Designing a minibinder for a Streptomyces peptidoglycan binding-like domain

The target is a peptidoglycan binding-like domain-containing protein from Streptomyces.

Target sequence: MWGKFCRVAVAALLLTAATESAYAAEAGPAAALPRCSQAKSYHQATVPASPFGVDCLLTVGSQGPGVVALQRSLRRCYGSTIADDGIFGRRTQDALRYAQRQAGTEPDGVYGPNTRRAIKHHPDQWHIRCKRVP

Starting binder sequence: FLDEFLDILFEEQRGNAPSMTEEEFLAFARYEYREALREMGLDSDAPISAEAEAAFVALYRRATA

Backbone model:
């Protein structure tokens, strides 16, 4: 008797809480951007990208080809001496903050769509100059 | 190739060069030069010619004058 009431009451609360919890569908695309896990050609520049497009995020702790693309832009277009090792560490964060200041955007050390539009990017071909992209 | 590379390097880096030592600038220029060679399918590990090395130095001095 006792254990049955305990289980029924807990299950009912959990079921109602599950309908109110942040389901993946409720999280919506407006609140979350994917990580920039790739590099893509975009308007004749090589930029960080996700499988879904160029709206994505990089921050301290990020790794992979998207970080390489960012690091190459920071090196070529902003004169940074950081490695292009695909590891977003503190040196990459500091170089990104410098580029953000030069571009007139918030120097928060986080790469996102606002930073993509503000900074210059490494061109696909060496003889094309560094350029902003939409 | 070298002349076009130097023009691009100067126009893009003239603003950054004053905050770099000559050694830092030369390392930067060599790295970008080798990346350009790699993009063209040339031997990017070949020794950089004395002419190119001297041109990188001259470019730094011009940008920091």
């Amino acid at each position: 008797m006792w254990g049955k009431f305990c289980r029924v009451a807990v299950a009912a609360l959990l079921l109602t809480a599950a309908t109110e919890s942040a389901y993946a569908a409720e999280a919506g695309p407006a609140a979350a951007l994917p990580r920039c896990s790739q590099a893509k050609s975009y308007h004749q520049a090589t930029v960080p990208a996700s499988p879904f497009g160029v709206d994505c995020l990089l921050t301290v702790g990020s790794q992979g080809p998207g970080v390489v693309a960012l690091q190459r832009s920071l090196r070529r277009c902003y004169g940074s001496t950081i490695a292009d090792d695909g590891i977003f560490g503190r040196r990459t964060q500091d170089a990104l903050r410098y580029a953000q200041r030069q571009a007139g955007t918030e120097p928060d050390g986080v790469y996102g769509p606002n930073t993509r539009r503000a900074i210059k990017h490494h061109p696909d071909q060496w003889h094309i100059r560094c350029k902003r992209v939409p | 190739f070298l002349d076009e590379f130097l023009d691009i390097l100067f126009e893009e880096q003239r603003g950054n060069a004053p905050s770099m030592t000559e050694e830092e600038f030369l390392a930067f220029a060599r790295y970008e030069y080798r990346e350009a060679l790699r993009e063209m399918g040339l031997d990017s590990d070949a020794p950089i010619s004395a002419e190119a090395e001297a041109a990188f130095v001259a470019l730094y001095r011009r940008a920091t004058a």

All structures and outcomes here are model predictions, and none has been checked by experiment.

1. Q: Does Glu4Ser + Glu12Trp + Phe28Ala + Glu35Asp weaken or strengthen the binder's grip on the target? A: It is predicted to weaken it. The changes span the binder's first and second helices and remove two negative charges. Neither the starting design nor this candidate can be placed reliably on the target, so there are no contacts to explain the result. The starting design stays.

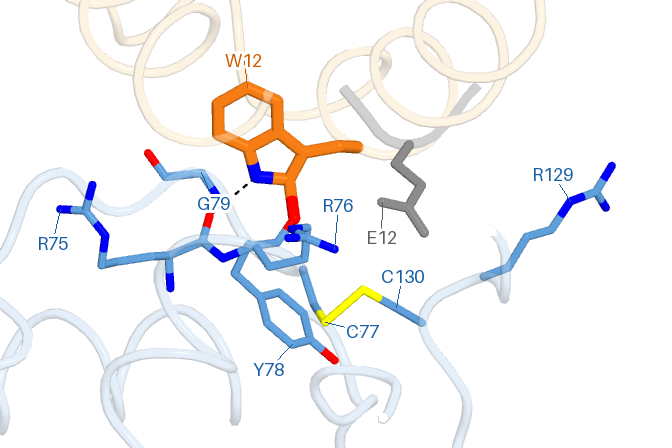
Glu12Trp near the target's Arg76, Arg129 and Cys130, with the old side chain gray, the new one orange and target residues blue. Throughout, dashed lines are the polar contacts of just the one model drawn; the text follows the consensus of the predictions, so the two can differ.

2. Q: Is the Phe1Lys + Asn16Ile candidate worse at binding than the best design so far? A: Yes, it is predicted to be worse. An aromatic ring at the binder's N-terminus becomes a positive charge, and a polar amide in the first helix turns hydrophobic. The binding position remains uncertain, leaving the cause open. Neither change is kept.

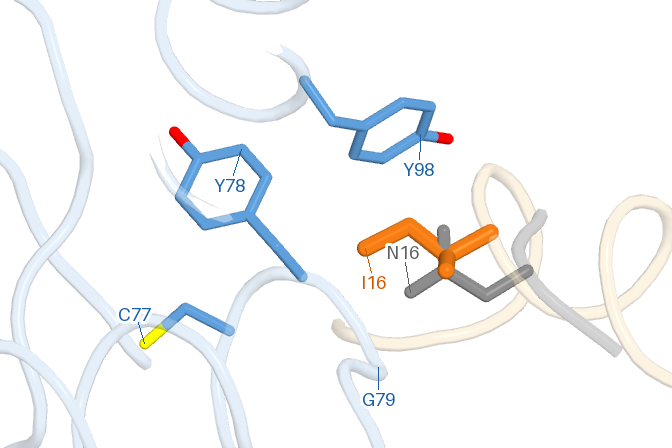
Asn16Ile with the target's Cys77, Tyr78, Gly79 and Tyr98.

3. Q: Does binding rise after Phe28Ser? A: Yes, predicted binding rises. The design now settles into a defined position, although Ser28, in the binder's second helix, makes no lasting contact with the target. Removing the bulky ring may let neighboring residues approach. Alanine here accompanied a loss in candidate 1, but three other changes clouded that comparison. Phe28Ser is carried forward.

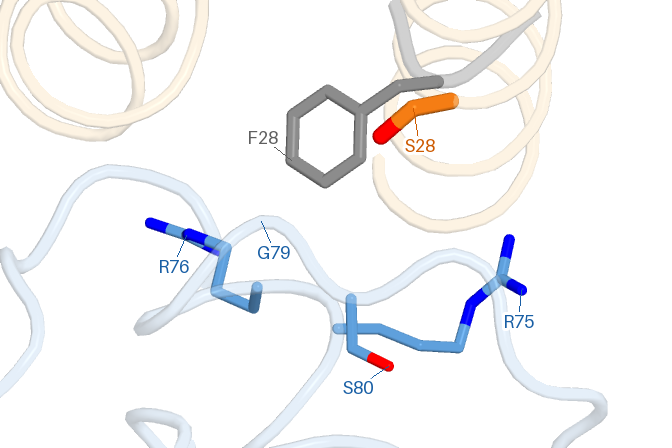
Phe28Ser with the target's Arg75, Arg76, Gly79 and Ser80.

4. Q: Briefly: Glu32Lys and binding? A: It greatly impairs predicted binding. Glu32, in the binder's second helix, lies against the target's Arg76, and with lysine the model no longer finds a dependable fit. The likely reason is that a positive side chain is repelled where a negative one was attracted. Glu32 stays.

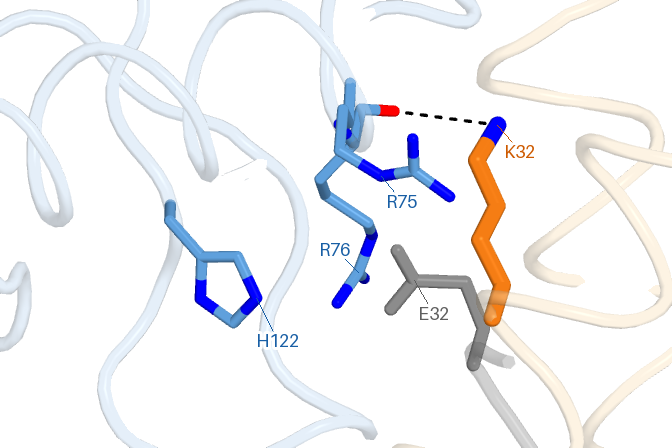
Glu32Lys with the target's Arg75, Arg76 and His122.

5. Q: Does Glu11Asp + Tyr31Arg loosen or tighten the grip? A: It tightens it, according to the prediction. In the binder's first helix, Glu11 simply rested against the target's Arg129, whereas the shorter Asp11 forms a salt bridge with it. In the second helix, Tyr31 hydrogen-bonded to the target's Arg72 and Asp84 and touched Arg75. Arg31 keeps only the Arg75 contact, bringing like charges together.

Elsewhere, the binder's Ile8 reaches the target's Trp126, and its Gln13 and Asn16 gain hydrogen bonds to the target backbone at Gly79 and Cys77, respectively. Its Glu12 leaves the target's Arg129, and Asn16 leaves Gly79. The new polar links may outweigh the losses, but neither change can be credited alone. Both are kept.

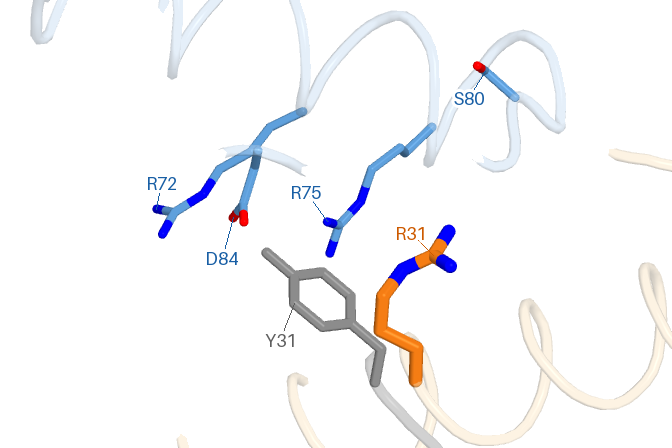
Tyr31Arg with the target's Arg72, Arg75, Ser80 and Asp84.

6. Q: Does the Phe1Tyr + Asn16Thr candidate bind less well than the best design so far? A: Yes, far less well in the model. The binder's Phe1 rests on the target's Trp126, while its Asn16 touches Tyr78 and hydrogen-bonds to Tyr98 and the Cys77 backbone. The candidate has no reliable placement. Threonine may be too short for those bonds, or tyrosine's hydroxyl may suit the ring contact poorly. Both are discarded.

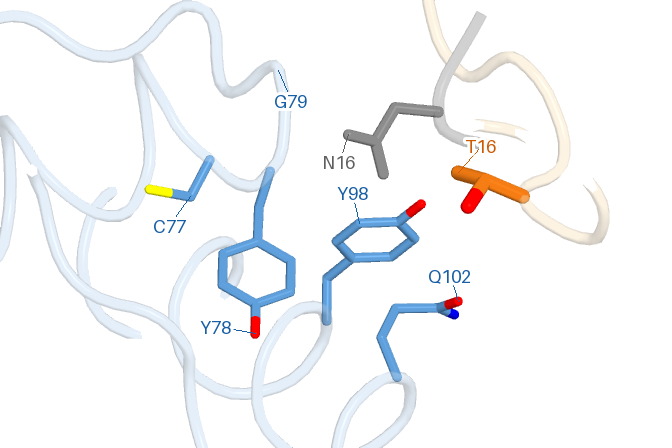
Asn16Thr, laid onto the earlier design's pose, with the target's Cys77, Tyr78, Gly79 and Tyr98.

7. Q: Does binding increase after Phe1Tyr + Glu4Phe + Asp11Glu + Glu32Asp? A: No, it is predicted to fall sharply. The binder's Phe1 and Glu4 both lie on the target's Trp126, its Asp11 pairs with Arg129, and its Glu32 meets Arg76. After the changes, the binding position is unresolved. Both acid swaps preserve charge but alter reach, which could matter, as could crowding at Trp126. None is adopted.

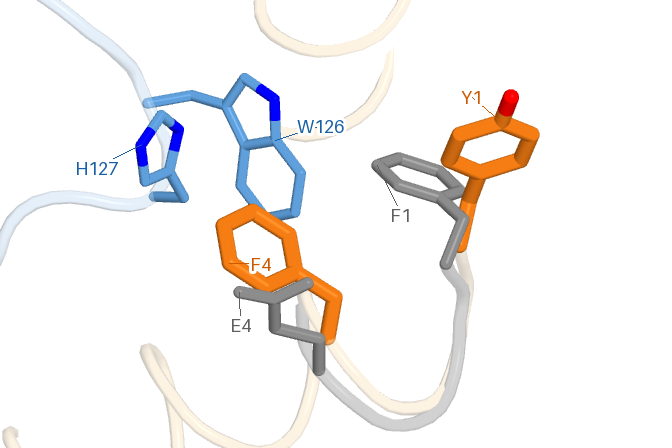
Glu4Phe and Phe1Tyr, laid onto the earlier design's pose, with the target's Trp126 and His127.

8. Q: In short: Glu4Leu + Met40Trp and binding? A: Computed binding is badly impaired. Glu4 and Met40 touch the target's Trp126 from the binder's first and second helices, and the candidate loses that defined arrangement. A rigid tryptophan may not fit where flexible methionine did, though the loss of charge at position 4 could also be responsible. Both original residues stay.

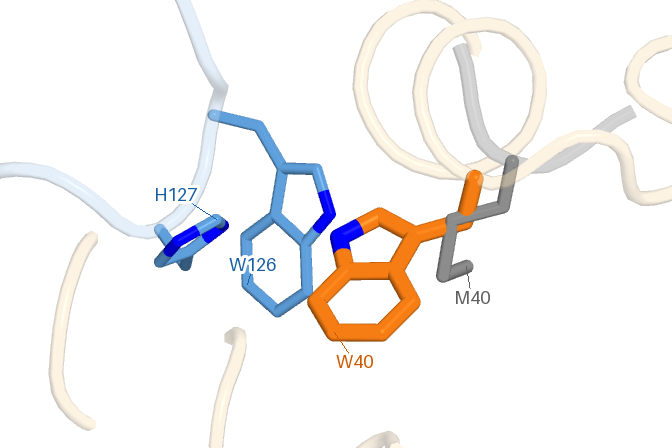
Met40Trp, laid onto the earlier design's pose, with the target's Trp126 and His127.

9. Q: Does Glu4Tyr + Ile8Leu + Glu12Val + Met20His weaken or strengthen the hold on the target? A: It is expected to weaken it greatly. The binder's Glu12 forms a salt bridge with the target's Arg76 and a hydrogen bond to the Cys130 backbone, and valine's side chain can do neither. The other changes alter contacts with the target's Trp126 (binder positions 4 and 8), His127 and Arg129 (position 8), and Gly79 (loop position 20). No trustworthy fit emerges. Losing Glu12 is a plausible cause, though not an isolated one, and the set is dropped.

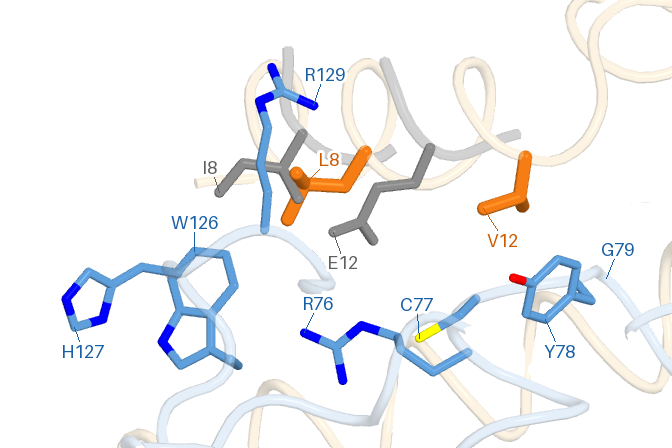
Glu12Val and Ile8Leu with the target's Arg76, Trp126, His127 and Arg129.

10. Q: Is the Phe1Met candidate a poorer binder than the best design so far? A: Yes, much poorer by prediction. The binder's Phe1 lies against the target's Trp126, and this single change leaves the whole placement uncertain. Methionine is also hydrophobic, so the flat ring itself probably matters. Phe1 stays.

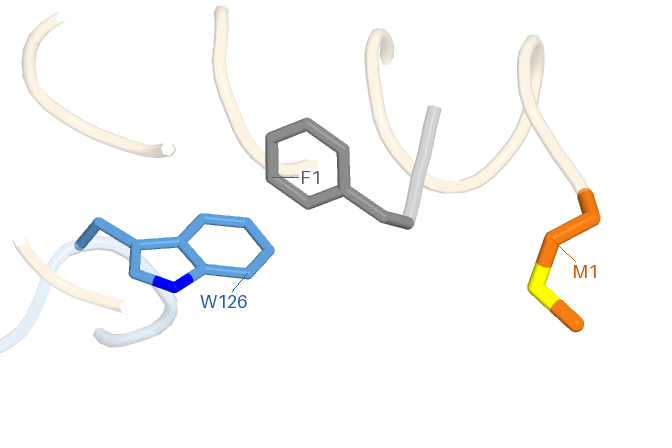
Phe1Met, laid onto the earlier design's pose, with the target's Trp126.

11. Q: Does binding go up after Asn16Arg + Glu32Asp? A: No, modelled binding drops steeply. The binder's Asn16 sat by the target's Tyr78, bonded to Cys77 and Tyr98, and its Glu32 touched Arg76. The candidate cannot be positioned with confidence. Arginine may be too long for the first site, or aspartate too short for the second. Neither is kept.

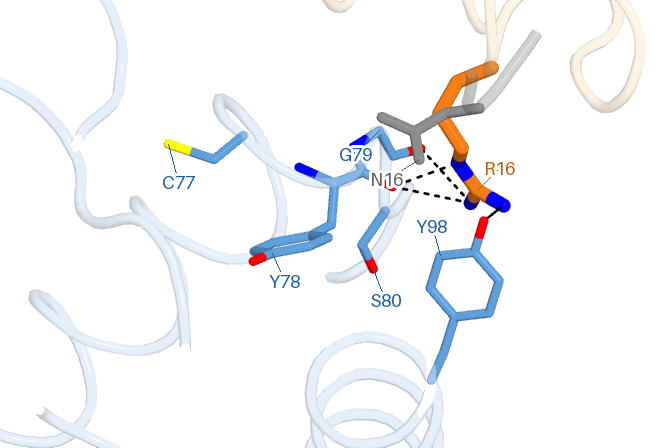
Asn16Arg with the target's Cys77, Tyr78, Gly79 and Tyr98.

12. Q: Briefly: Glu35Trp + Ala46Asp + Pro47Glu + Ala63Leu and binding? A: They improve predicted binding. Glu35, in the binder's second helix, formed a salt bridge with the target's Arg75. Trp35 instead lies along the target's loop from His122 to Trp126, where its broad ring can cover more surface. Binder positions 46 and 47, in a loop, and 63, in the third helix, have no steady contact before or after.

The binder's Glu32 also gains a salt bridge with the target's Arg76, while its Glu12 and Asn16 regain contact with Arg129 and Gly79, respectively. The binder's Gln13 and Met20 lose their links to the target's Gly79, and Asn16 loses its bond to Tyr98. Trp35 is the likeliest contributor, although it was not tried alone. All four changes are carried forward.

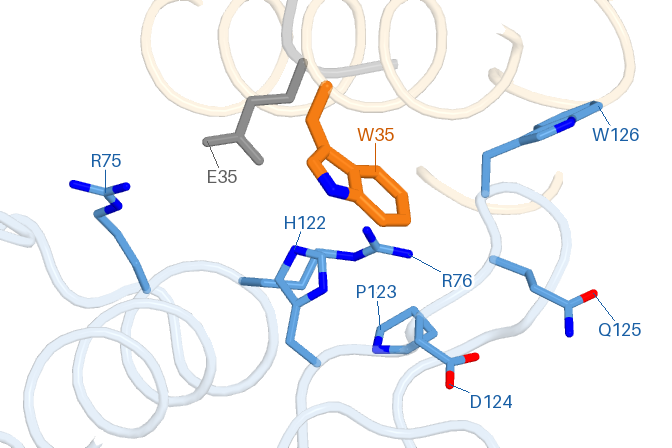
Glu35Trp with the target's Arg75, Arg76 and the stretch from His122 to Trp126.

13. Q: Does Asp7Lys + Ile8Phe make the grip weaker or stronger? A: Much weaker, the model predicts. In the binder's first helix, Asp7 grazed the target's Arg129, and Lys7 has no regular partner. Ile8 touched the target's Trp126, His127 and Arg129, while Phe8 trades Arg129 for Arg76.

The binder gains contacts from Phe5 to Trp126 and Met20 to Gly79, plus a salt bridge from Glu12 to Arg129. However, its Glu4 leaves the target's Trp126, its Glu32 loses a hydrogen bond to His122, and its Trp35 leaves Pro123. The larger ring may shift the binder off this loop, and lysine may be unwelcome near Arg129. Both are rejected.

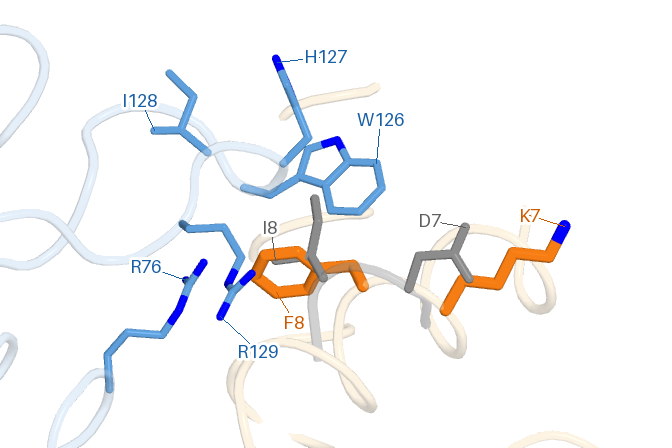
Ile8Phe and Asp7Lys with the target's Arg76, Trp126, His127 and Arg129.

14. Q: Is the Glu4Trp + Trp35Val candidate worse at binding than the best design so far? A: Yes, it is computed to be far worse, with no settled position on the target. Valine is probably too small to replace the binder's Trp35 along the target's His122 to Trp126 stretch. Replacing Glu4 also disturbs a contact with the target's Trp126, so the blame may be shared. Glu4 and Trp35 stay.

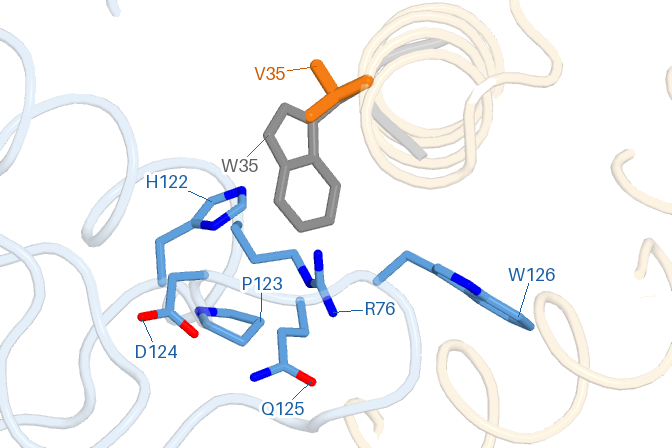
Trp35Val, laid onto the earlier design's pose, with the target's Arg76 and His122 to Trp126.

15. Q: Does binding rise after Phe5Tyr + Glu12Gln? A: No, predicted binding falls a long way. The binder's Phe5 only brushes the target's Trp126, whereas its Glu12 touches Arg129, pairs with Arg76 and bonds to the Cys130 backbone. The candidate's placement is unreliable. Glutamine keeps glutamate's shape without its charge, which suggests the salt bridge matters, though Tyr5 may contribute. Neither is adopted.

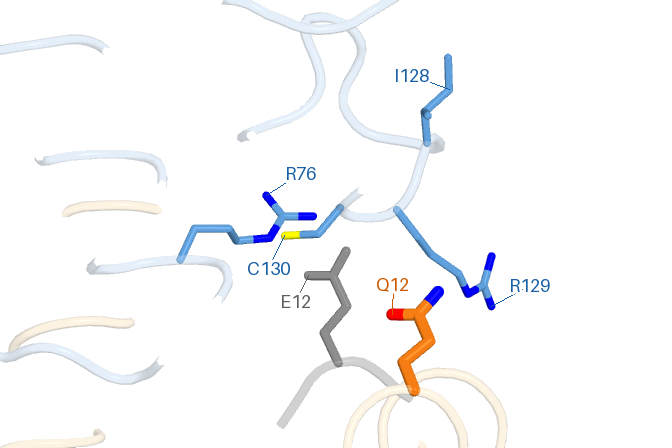
Glu12Gln, laid onto the earlier design's pose, with the target's Arg76, Arg129 and Cys130.

16. Q: Glu12Phe + Glu39His and binding? A: They severely impair it in the prediction. Phenylalanine cannot reproduce the polar links from the binder's Glu12 to the target's Arg76 and Cys130. Glu39, in the binder's second helix, touched the target's Gln125 and hydrogen-bonded to the Trp126 backbone. Removing both acids beside an arginine-rich surface may explain why no clear fit remains. Both glutamates stay.

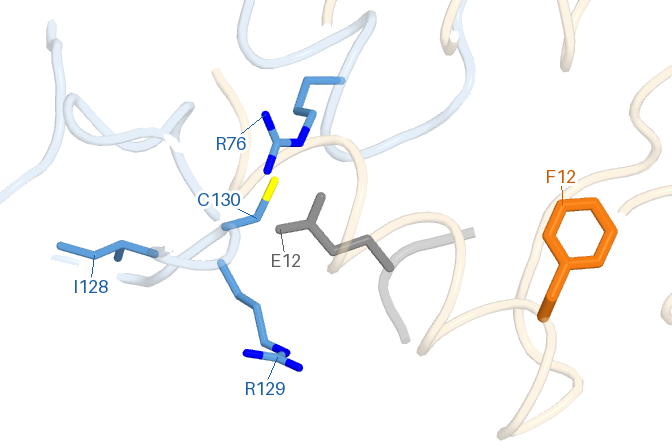
Glu12Phe, laid onto the earlier design's pose, with the target's Arg76, Arg129 and Cys130.

17. Q: Does Ser28Tyr weaken or strengthen the grip? A: It weakens the predicted grip greatly. The binder's Ser28 had no persistent contact, but Tyr28 presses against the target's Arg76, and the binder's Glu32 loses its close contact with that arginine. New links from the binder's Met20 to the target's Gly79, and a salt bridge from Arg31 to Asp84, do not compensate. As with the original phenylalanine, a large ring here seems to get in the way. Ser28 stays.

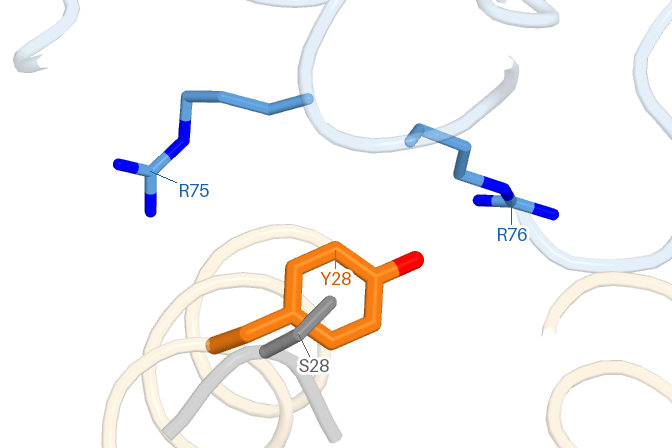
Ser28Tyr with the target's Arg75 and Arg76.

18. Q: Does the Phe1Leu + Ile8Arg candidate bind worse than the best design so far? A: Yes, it is expected to bind far worse, and its position becomes indeterminate. Leucine removes the binder's ring from the target's Trp126, as methionine did. Arginine replaces the compact, hydrophobic Ile8 with a long positive side chain beside the target's His127 and Arg129. Either could account for the loss, and neither is kept.

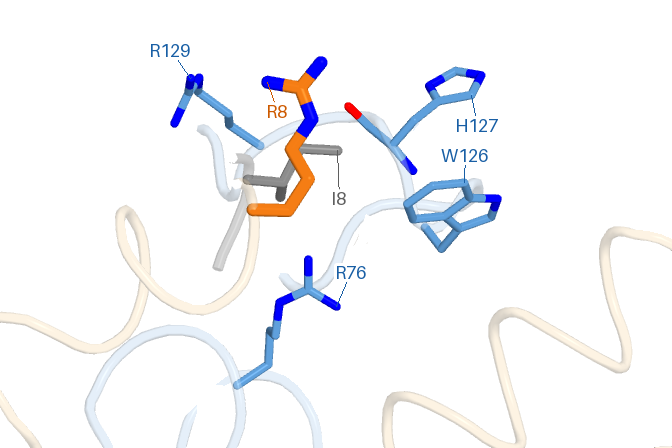
Ile8Arg with the target's Arg76, Trp126, His127 and Arg129.

The best design overall is candidate 12, which carries Glu11Asp + Phe28Ser + Tyr31Arg + Glu35Trp + Ala46Asp + Pro47Glu + Ala63Leu. It is predicted to bind far better than the starting design, with a confidently modelled interface.

Final binder sequence: FLDEFLDILFDEQRGNAPSMTEEEFLASARREYRWALREMGLDSDDEISAEAEAAFVALYRRLTA

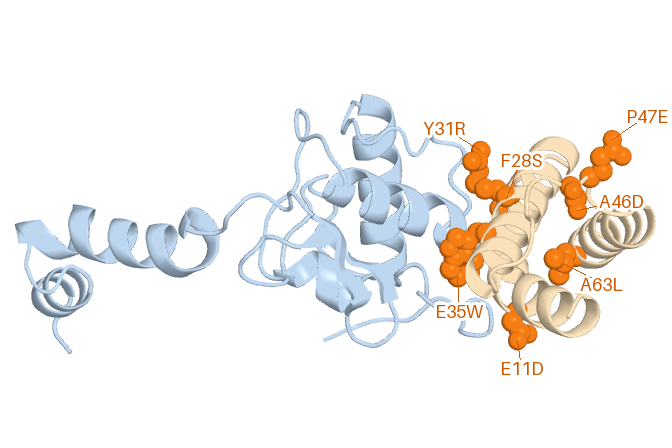
The whole final complex, with the target pale blue, the binder pale orange and side chains that differ from the start as orange spheres.

For this target, the predictions favor a binder that surrounds Trp126 and offers acids to the nearby arginines. Around the target's Trp126, they favor phenylalanine at binder position 1, isoleucine at 8 and tryptophan at 35, supported by Glu4, Ala36 and Met40. The binder's Glu12 and Glu32 pair with the target's Arg76, and its Asp11 pairs with Arg129. Hydrogen bonds to the target backbone come from the binder's Glu12, Gln13 and Glu39, while its Asn16 fits against the target's Tyr78 and Gly79.

The predictions favor small serine at binder position 28, and argue most directly against a large ring there, a positive charge at 32 and loss of the ring at 1. Replacing Glu4, Ile8, Glu12 or Asn16 also fared poorly every time, though always alongside other changes. Even similar side chains may be poor substitutes here, and a new contact may not help if it displaces an existing one.